The target is 6-pyruvoyl tetrahydrobiopterin synthase from Thermoprotei.

Target sequence: MKVCVDNVTFEASHYTPVNGVPQLHGHTFTVALCVEGSLNEYFMVIDFLKLREIVEGVVERYRYSLIVPRNDLGSLNIVGPFKVKLAVIDYPYATAEALAISMLEELTTIFKSLNMKFKITLKVMEGKHSSAEVSSDLSQLTSSPP

Starting binder sequence: VEVERDEDGTVYASFDEHGVNVEFRQEPDGSIHTIITPAPNARFDKEWFRLLREQKIAFEDALRQ

This is the structural model for those sequences.
């Protein structure tokens, strides 16, 4: 049984190489999460409102941020009459693929803490013209090493 | 990466490394999608991300030819 939450959006900036040169730019990112698993005693995989709350919680740290690889932090110099919010990721490039994987790992931690062993599929759309999708079957994952 | 084209103009390529399957797809409208299917307990390390970047660049270059 499959339950999906889609059209969760956030605005953020990132930079990725374009013709070998990193270009700072922004998108509206659109996130969709599907979970697949057994029905509970109320004939539901998971309450839809709870699923949406989980997705919104994961998205919040990226909203209105600059998404930055950790190794780039020492190179940043941002000055202006505005608040700077950074969303740090542990991958070398802040691509849609890296965002999808980063969010999937955050979701995996949440679902494991809830003892929910779903198959999850996360899709991140970058504007209208590209997407990255990643899936994981949480019933077949082992715990992270200490 | 080797690309395949079908009759409707969809372009595909795939690779499987470090326990992770990746498919790149360009739809006829020009949109590009990456589908990532890891084996259980696969990990996304620094070398895998470098490989992903290299393969995606190669895919995009093939689209321009």
């Amino acid at each position: 049984m499959k339950v999906c939450v889609d059209n969760v959006t956030f605005e953020a900036s990132h930079y990725t190489p374009v013709n070998g040169v990193p270009q700072l730019h922004g998108h509206t990112f659109t996130v969709a999460l599907c979970v697949e698993g057994s029905l509970n005693e109320y004939f539901m995989v998971i309450d839809f409102l709870k699923l949406r709350e989980i997705v919104e919680g994961v998205v919040e740290r990226y909203r209105y941020s600059l998404i930055v690889p950790r190794n780039d932090l020492g190179s940043l110099n941002i000055v202006g009459p505005f608040k700077v919010k950074l969303a740090v990721i542990d991958y070398p490039y802040a691509t849609a693929e890296a965002l999808a994987i980063s969010m999937l790992e955050e979701l995996t931690t949440i679902f494991k803490s809830l003892n929910m062993k779903f198959k999850i599929t996360l899709k991140v759309m970058e504007g209208k013209h590209s997407s990255a999708e990643v899936s994981s079957d949480l019933s077949q994952l082992t715990s992270s090493p200490p | 990466v080797e690309v395949e084209r079908d009759e409707d103009g969809t372009v595909y390529a795939s690779f499987d490394e470090h326990g992770v399957n990746v498919e790149f797809r360009q739809e006829p409208d020009g949109s590009i999608h990456t589908i990532i299917t890891p084996a259980p307990n696969a990990r996304f390390d620094k070398e895998w991300f470098r490989l992903l970047r290299e393969q995606k660049i190669a895919f995009e270059d093939a689209l321009r030819q």

Every structure and every effect on binding described here comes from computation, not from an experiment.

## Positions 16, 19 and 37

What happens when the binder takes D to E at position 16, G to A at 19 and T to I at 37? Predicted affinity hardly moves. Position 16, in the second strand, and position 19, in a loop, make no lasting target contact before or after. In the fourth strand, T37 grazes the target's S135 and isoleucine loses that touch, so little is at stake.

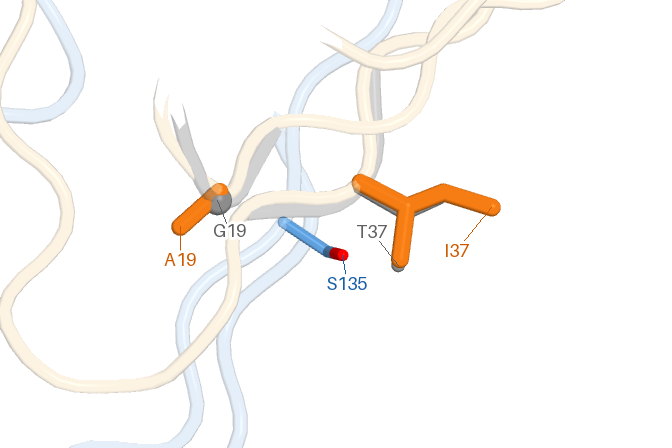
T to I at 37 and G to A at 19, with the target's S135; in the close-ups, old side chains are gray, new ones orange and target residues blue. The close-ups each come from a single predicted structure, whose polar contacts are dashed; some don't hold up in repeat predictions, and the text doesn't count them.

## Asparagine at 33

How does H to N at position 33, in the fourth strand, fare? It ranks about level with the starting design. Histidine hydrogen-bonds to the target's S131, and asparagine keeps that bond while adding one to E133. Contacts with the target's Q140 and Y93 fade elsewhere as others appear, and the extra bond brings no net gain.

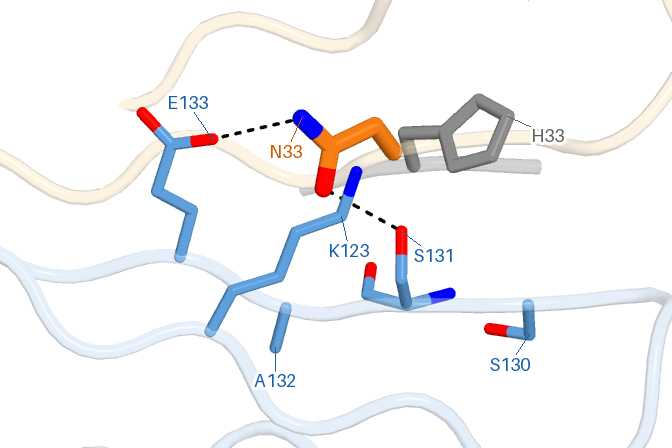
H to N at 33, with the target's S131 and E133.

## Leucine at 53

Does R to L at position 53, in the binder's helix, make a difference? The predicted effect is neutral. Both side chains rest against the target's Y93, which suggests that this contact needs a hydrocarbon surface more than a positive charge.

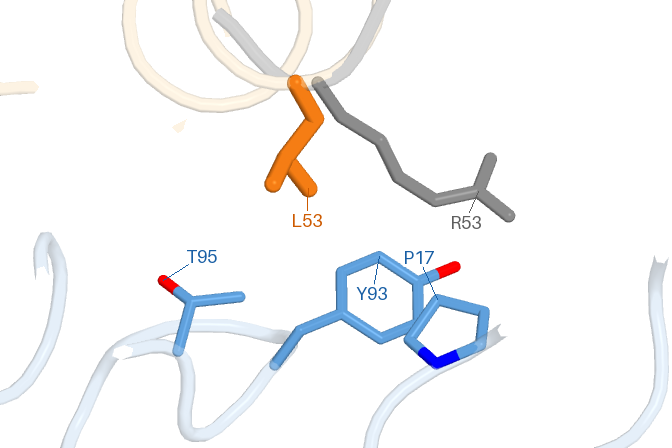
R to L at 53, with the target's P17, Y93 and T95.

## Positions 21, 37 and 50

What about N to D at position 21, T to D at 37 and R to A at 50? Together they leave the ranking essentially unchanged. Position 21, in the third strand, and position 50, in the helix, have no steady contact with the target in either form. D37 brushes the target's S135 just as threonine does.

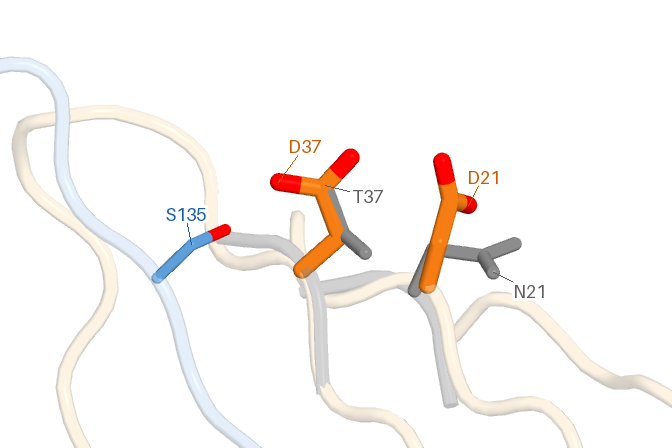
T to D at 37 and N to D at 21, with the target's S135.

## Positions 31, 38 and 43

What follows from S to Y at position 31, P to D at 38 and R to L at 43? Predicted affinity decreases. In the fourth strand, Y31 spreads over the target's M125, H129, S130 and S131, where serine only skims H129. D38 trades proline's packing against the target's S135 for a backbone hydrogen bond, while loop position 43 stays out of contact. Losing the rigid proline may outweigh the added contacts, but no substitution is isolated here.

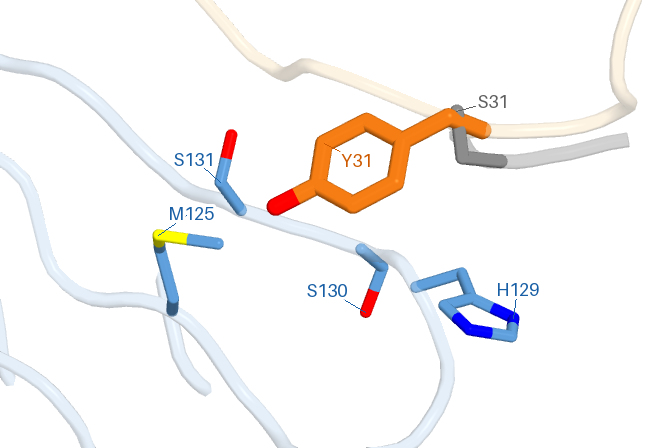
S to Y at 31, with the target's M125, H129, S130 and S131.

## Positions 31 and 50

Do S to G at position 31 and R to K at 50 matter? The variant ranks about the same. Glycine keeps the faint touch on the target's H129, so the serine hydroxyl seems dispensable. K50, like arginine, finds no regular partner on the target.

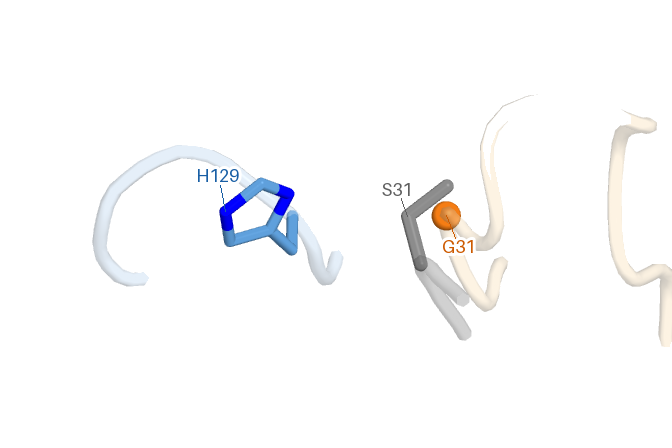
S to G at 31, with the target's H129.

## Positions 33 and 49

What comes of pairing H to Q at position 33 with F to T at 49? The predicted effect is negative. Q33 loses the hydrogen bond to the target's S131. From the helix, F49 fills a largely hydrophobic patch formed by the target's Y91, P92, A98 and I101, whereas the smaller threonine reaches only Y91 and P92. That lost coverage is a plausible cause, though both substitutions could contribute.

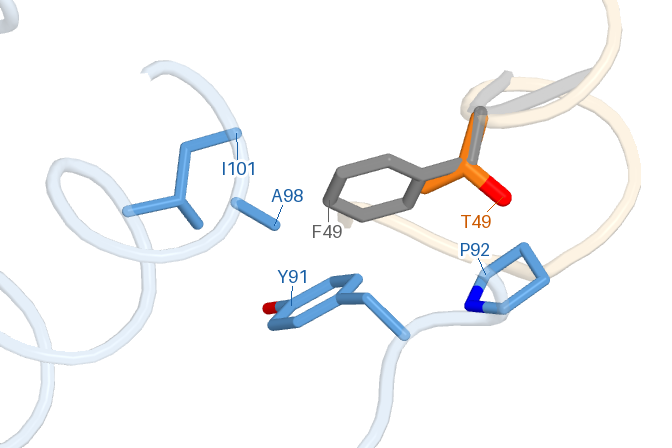
F to T at 49, with the target's Y91, P92, A98 and I101.

## Tyrosine at 40

How does P to Y at position 40, in the loop after the fourth strand, compare? Predicted affinity holds steady. Proline lies against the target's Q140, while tyrosine only glances off L141 and S144. The Q140 contact appears to count for little.

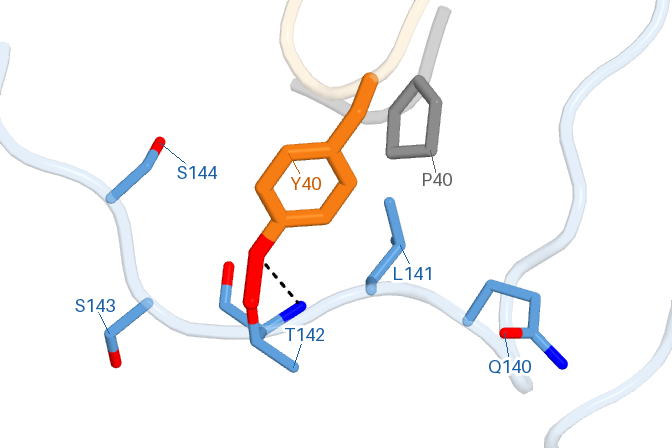
P to Y at 40, with target residues Q140 through S144.

## Threonine at 33

What does H to T at position 33 do? The ranking shows no real change. Threonine gives up the hydrogen bond to the target's S131, while the binder's K56 gains one to S130. The S131 side-chain bond therefore looks optional, which points toward position 49 as the likelier source of the loss in the earlier pair.

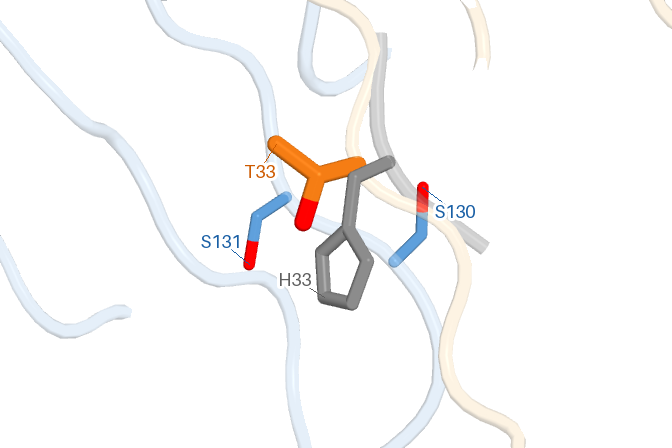
H to T at 33, with the target's S130 and S131.

## Aspartate at 46

What is the effect of K to D at position 46, early in the helix? Predicted affinity increases, and this variant becomes the best design so far. Lysine has no consistent target contact, but aspartate sits against the target's P92, and the binder's F49 now reaches Y93 too. A negative charge often stabilizes a helix's first turn, so it may help seat this end on the target.

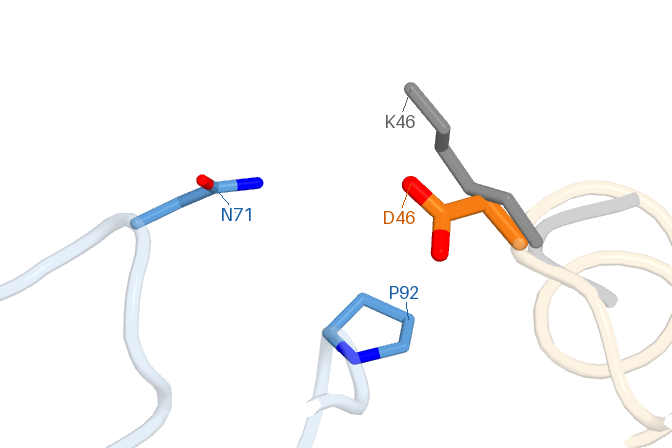
K to D at 46, with the target's N71 and P92.

## Positions 36 and 38

How does the fourth strand respond to I to T at position 36 and P to F at 38? Predicted affinity decreases sharply, and the binder can no longer be placed reliably on the target. Beforehand, I36 nestles among the target's E97, I101 and V134, with backbone hydrogen bonds to E133 and S135, while P38 leans on S135. A polar threonine and a bulky ring may disrupt this strand pairing, but their shares cannot be separated.

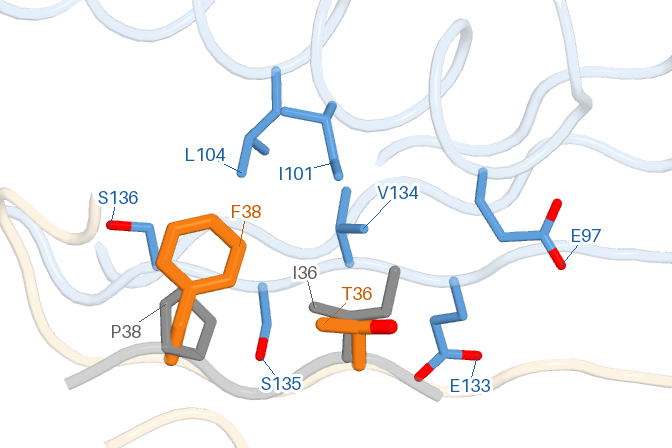
I to T at 36 and P to F at 38, with target residues including E97, I101, V134 and S135.

## Positions 48, 53 and 61

What if the helix carries W to F at position 48, R to V at 53 and D to A at 61? This variant ranks higher and takes over as the best design so far. F48 has less contact with the target's I101 than tryptophan does, V53 holds Y93 and adds P17, and position 61 remains clear of the target. Compact valine may suit those two rings, but any of the three substitutions could supply the gain.

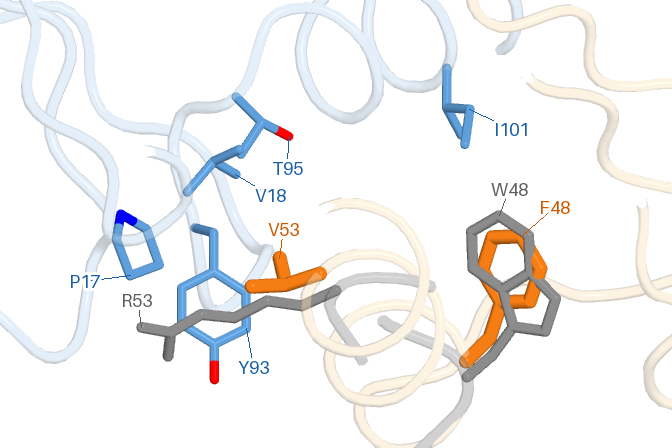
R to V at 53 and W to F at 48, with the target's P17, V18, Y93, T95 and I101.

## Positions 46 and 49

Where do D to S at position 46 and F to Y at 49 lead? The predicted effect is strongly negative. S46 lets go of the target's P92. Y49 gains hydrogen bonds to the target's T95 and the backbone of Y93, but loses I101. Accommodating a hydroxyl may pull the ring off its hydrophobic seat, although removing the helpful aspartate could also account for the drop.

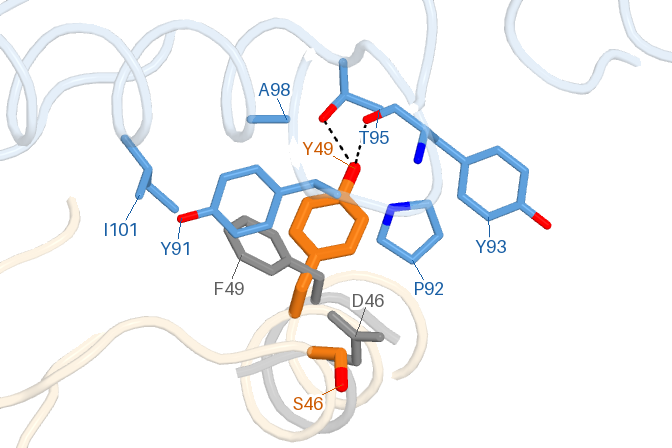
F to Y at 49 and D to S at 46, with the target's Y91, P92, Y93, T95, A98 and I101.

## Leucine at 44

What does F to L at position 44, in the loop before the helix, bring? The variant ranks lower. Leucine still meets the target's I101 and adds a hydrogen bond from its backbone to Y91. Elsewhere, the binder's F49 trades the target's I101 for E97, and its V53 loses P17. The helix seems to shift, though that need not be the cause.

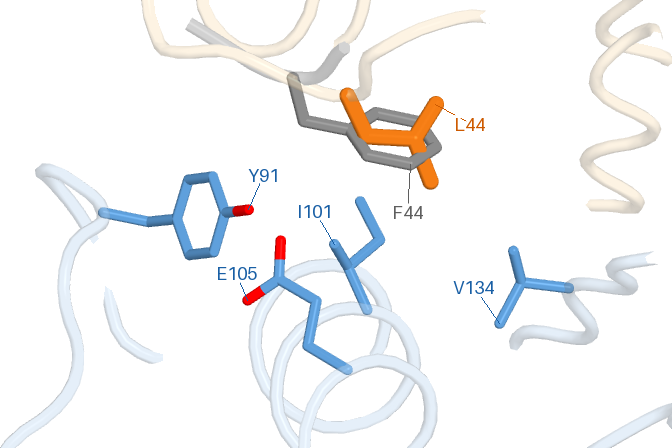
F to L at 44, with the target's Y91, I101, E105 and V134.

## Isoleucine at 50

Does R to I at position 50 change anything? Predicted affinity stays about where it is. In the best design so far, R50 lies against the target's Y93, and isoleucine does likewise. As with alanine and lysine earlier, the position seems undemanding.

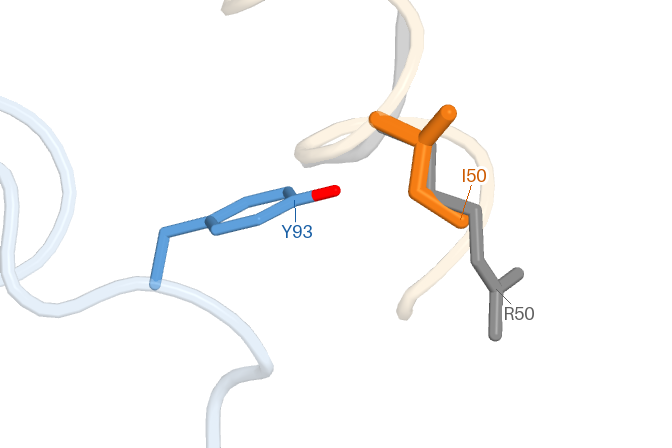
R to I at 50, with the target's Y93.

## Alanine at 56

What happens with K to A at position 56, further along the helix? Predicted affinity decreases. Lysine forms a salt bridge with the target's E97, while alanine is short, uncharged and out of contact. Losing that charge pair is the most likely explanation.

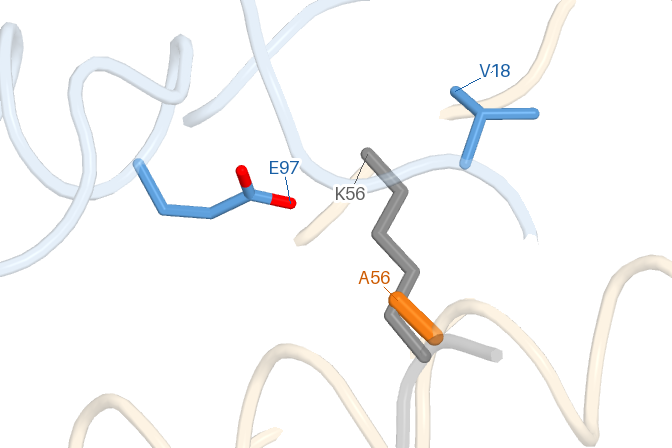
K to A at 56, with the target's V18 and E97.

## Positions 32 and 44

How do I to N at position 32 and F to V at 44 work together? Their predicted effect is negative. In the fourth strand, N32 preserves the backbone hydrogen bonds to the target's H129 and S131. V44, like leucine, keeps the target's I101 and gains the bond to Y91. Asparagine is less suited to strands and valine is much smaller than phenylalanine, so either might be responsible.

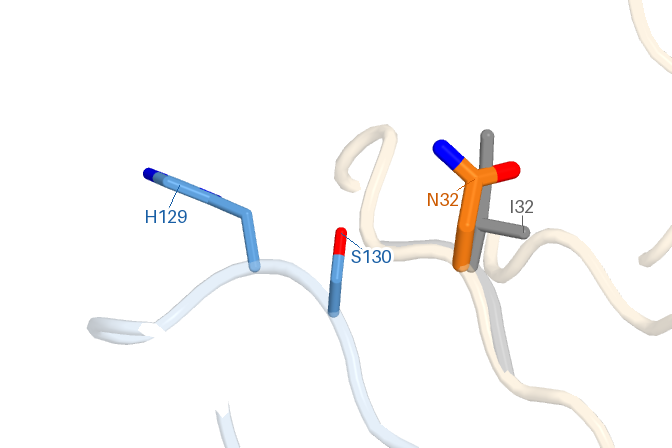
I to N at 32, with the target's H129 and S130.

## Isoleucine at 44

And F to I at position 44? It ranks alongside the best design so far, without replacing it. Isoleucine retains the target's I101 and bonds through its backbone to Y91, much as leucine and valine do. An aromatic ring is apparently not required, and the contacts do not clearly explain why isoleucine fares better than leucine.

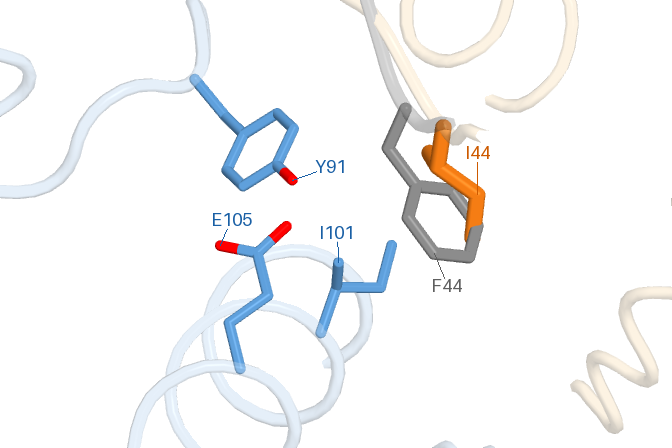
F to I at 44, with the target's Y91, I101 and E105.

## Positions 13 and 60

What results from A to L at position 13 and E to L at 60? Predicted affinity increases, so both are carried forward. Position 13, in the second strand, stays off the target. Late in the helix, E60 grazes the target's V18, and leucine lightly touches both V18 and N19. Such faint contacts explain little; better packing within the binder is possible, but neither substitution is tested alone.

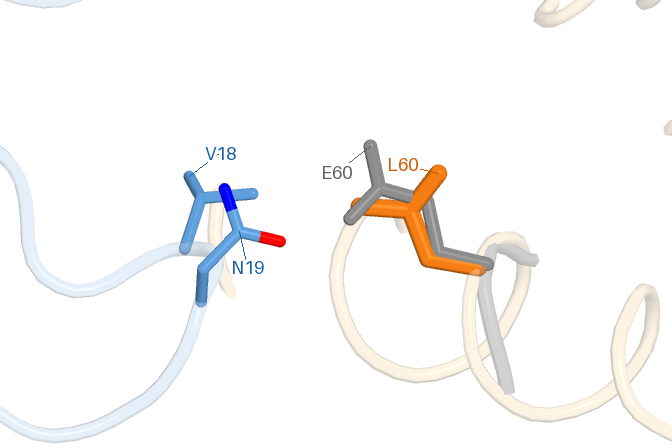
E to L at 60, with the target's V18 and N19.

## What this target wants

That variant is the best overall and ranks far higher than the start, with a confidently predicted interface. It carries L13, D46, F48, V53, L60 and A61.

Final binder sequence: VEVERDEDGTVYLSFDEHGVNVEFRQEPDGSIHTIITPAPNARFDDEFFRLLVEQKIAFLAALRQ

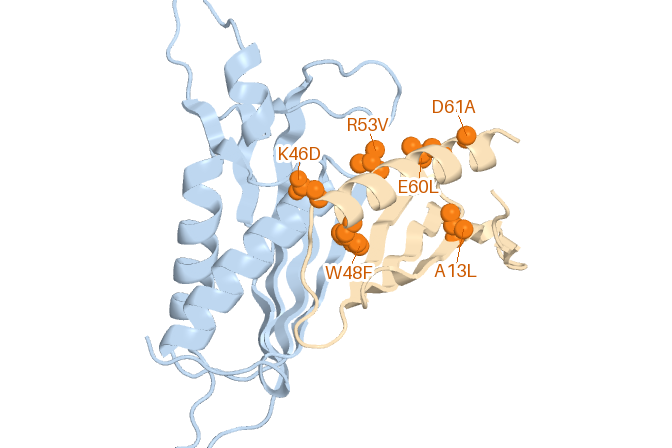
The whole final complex, with the target in pale blue, the binder in pale orange and side chains that differ from the start as orange spheres.

The predictions favor a binder strand whose backbone, at positions 32, 34 and 36, pairs with the target from H129 to S135. They support keeping hydrophobic I36 against the target's I101 and V134, with P38 nearby. The target's E97 takes a hydrogen bond from the binder's T34 and a salt bridge from its K56.

Around the helix, they favor phenylalanine at 49 for the target's Y91, P92, A98 and I101, aspartate at 46 beside P92, and phenylalanine or isoleucine at 44. A nonpolar residue at 53 suits the target's Y93, while binder positions 33, 37, 40 and 50 tolerate variety.

The predictions argue against leucine at 44 and alanine at 56. Polar replacements at 32, 36 or 49 and removal of P38 also look risky, though each appears only in combination. Extra hydrogen bonds alone bring no predicted gain in these variants.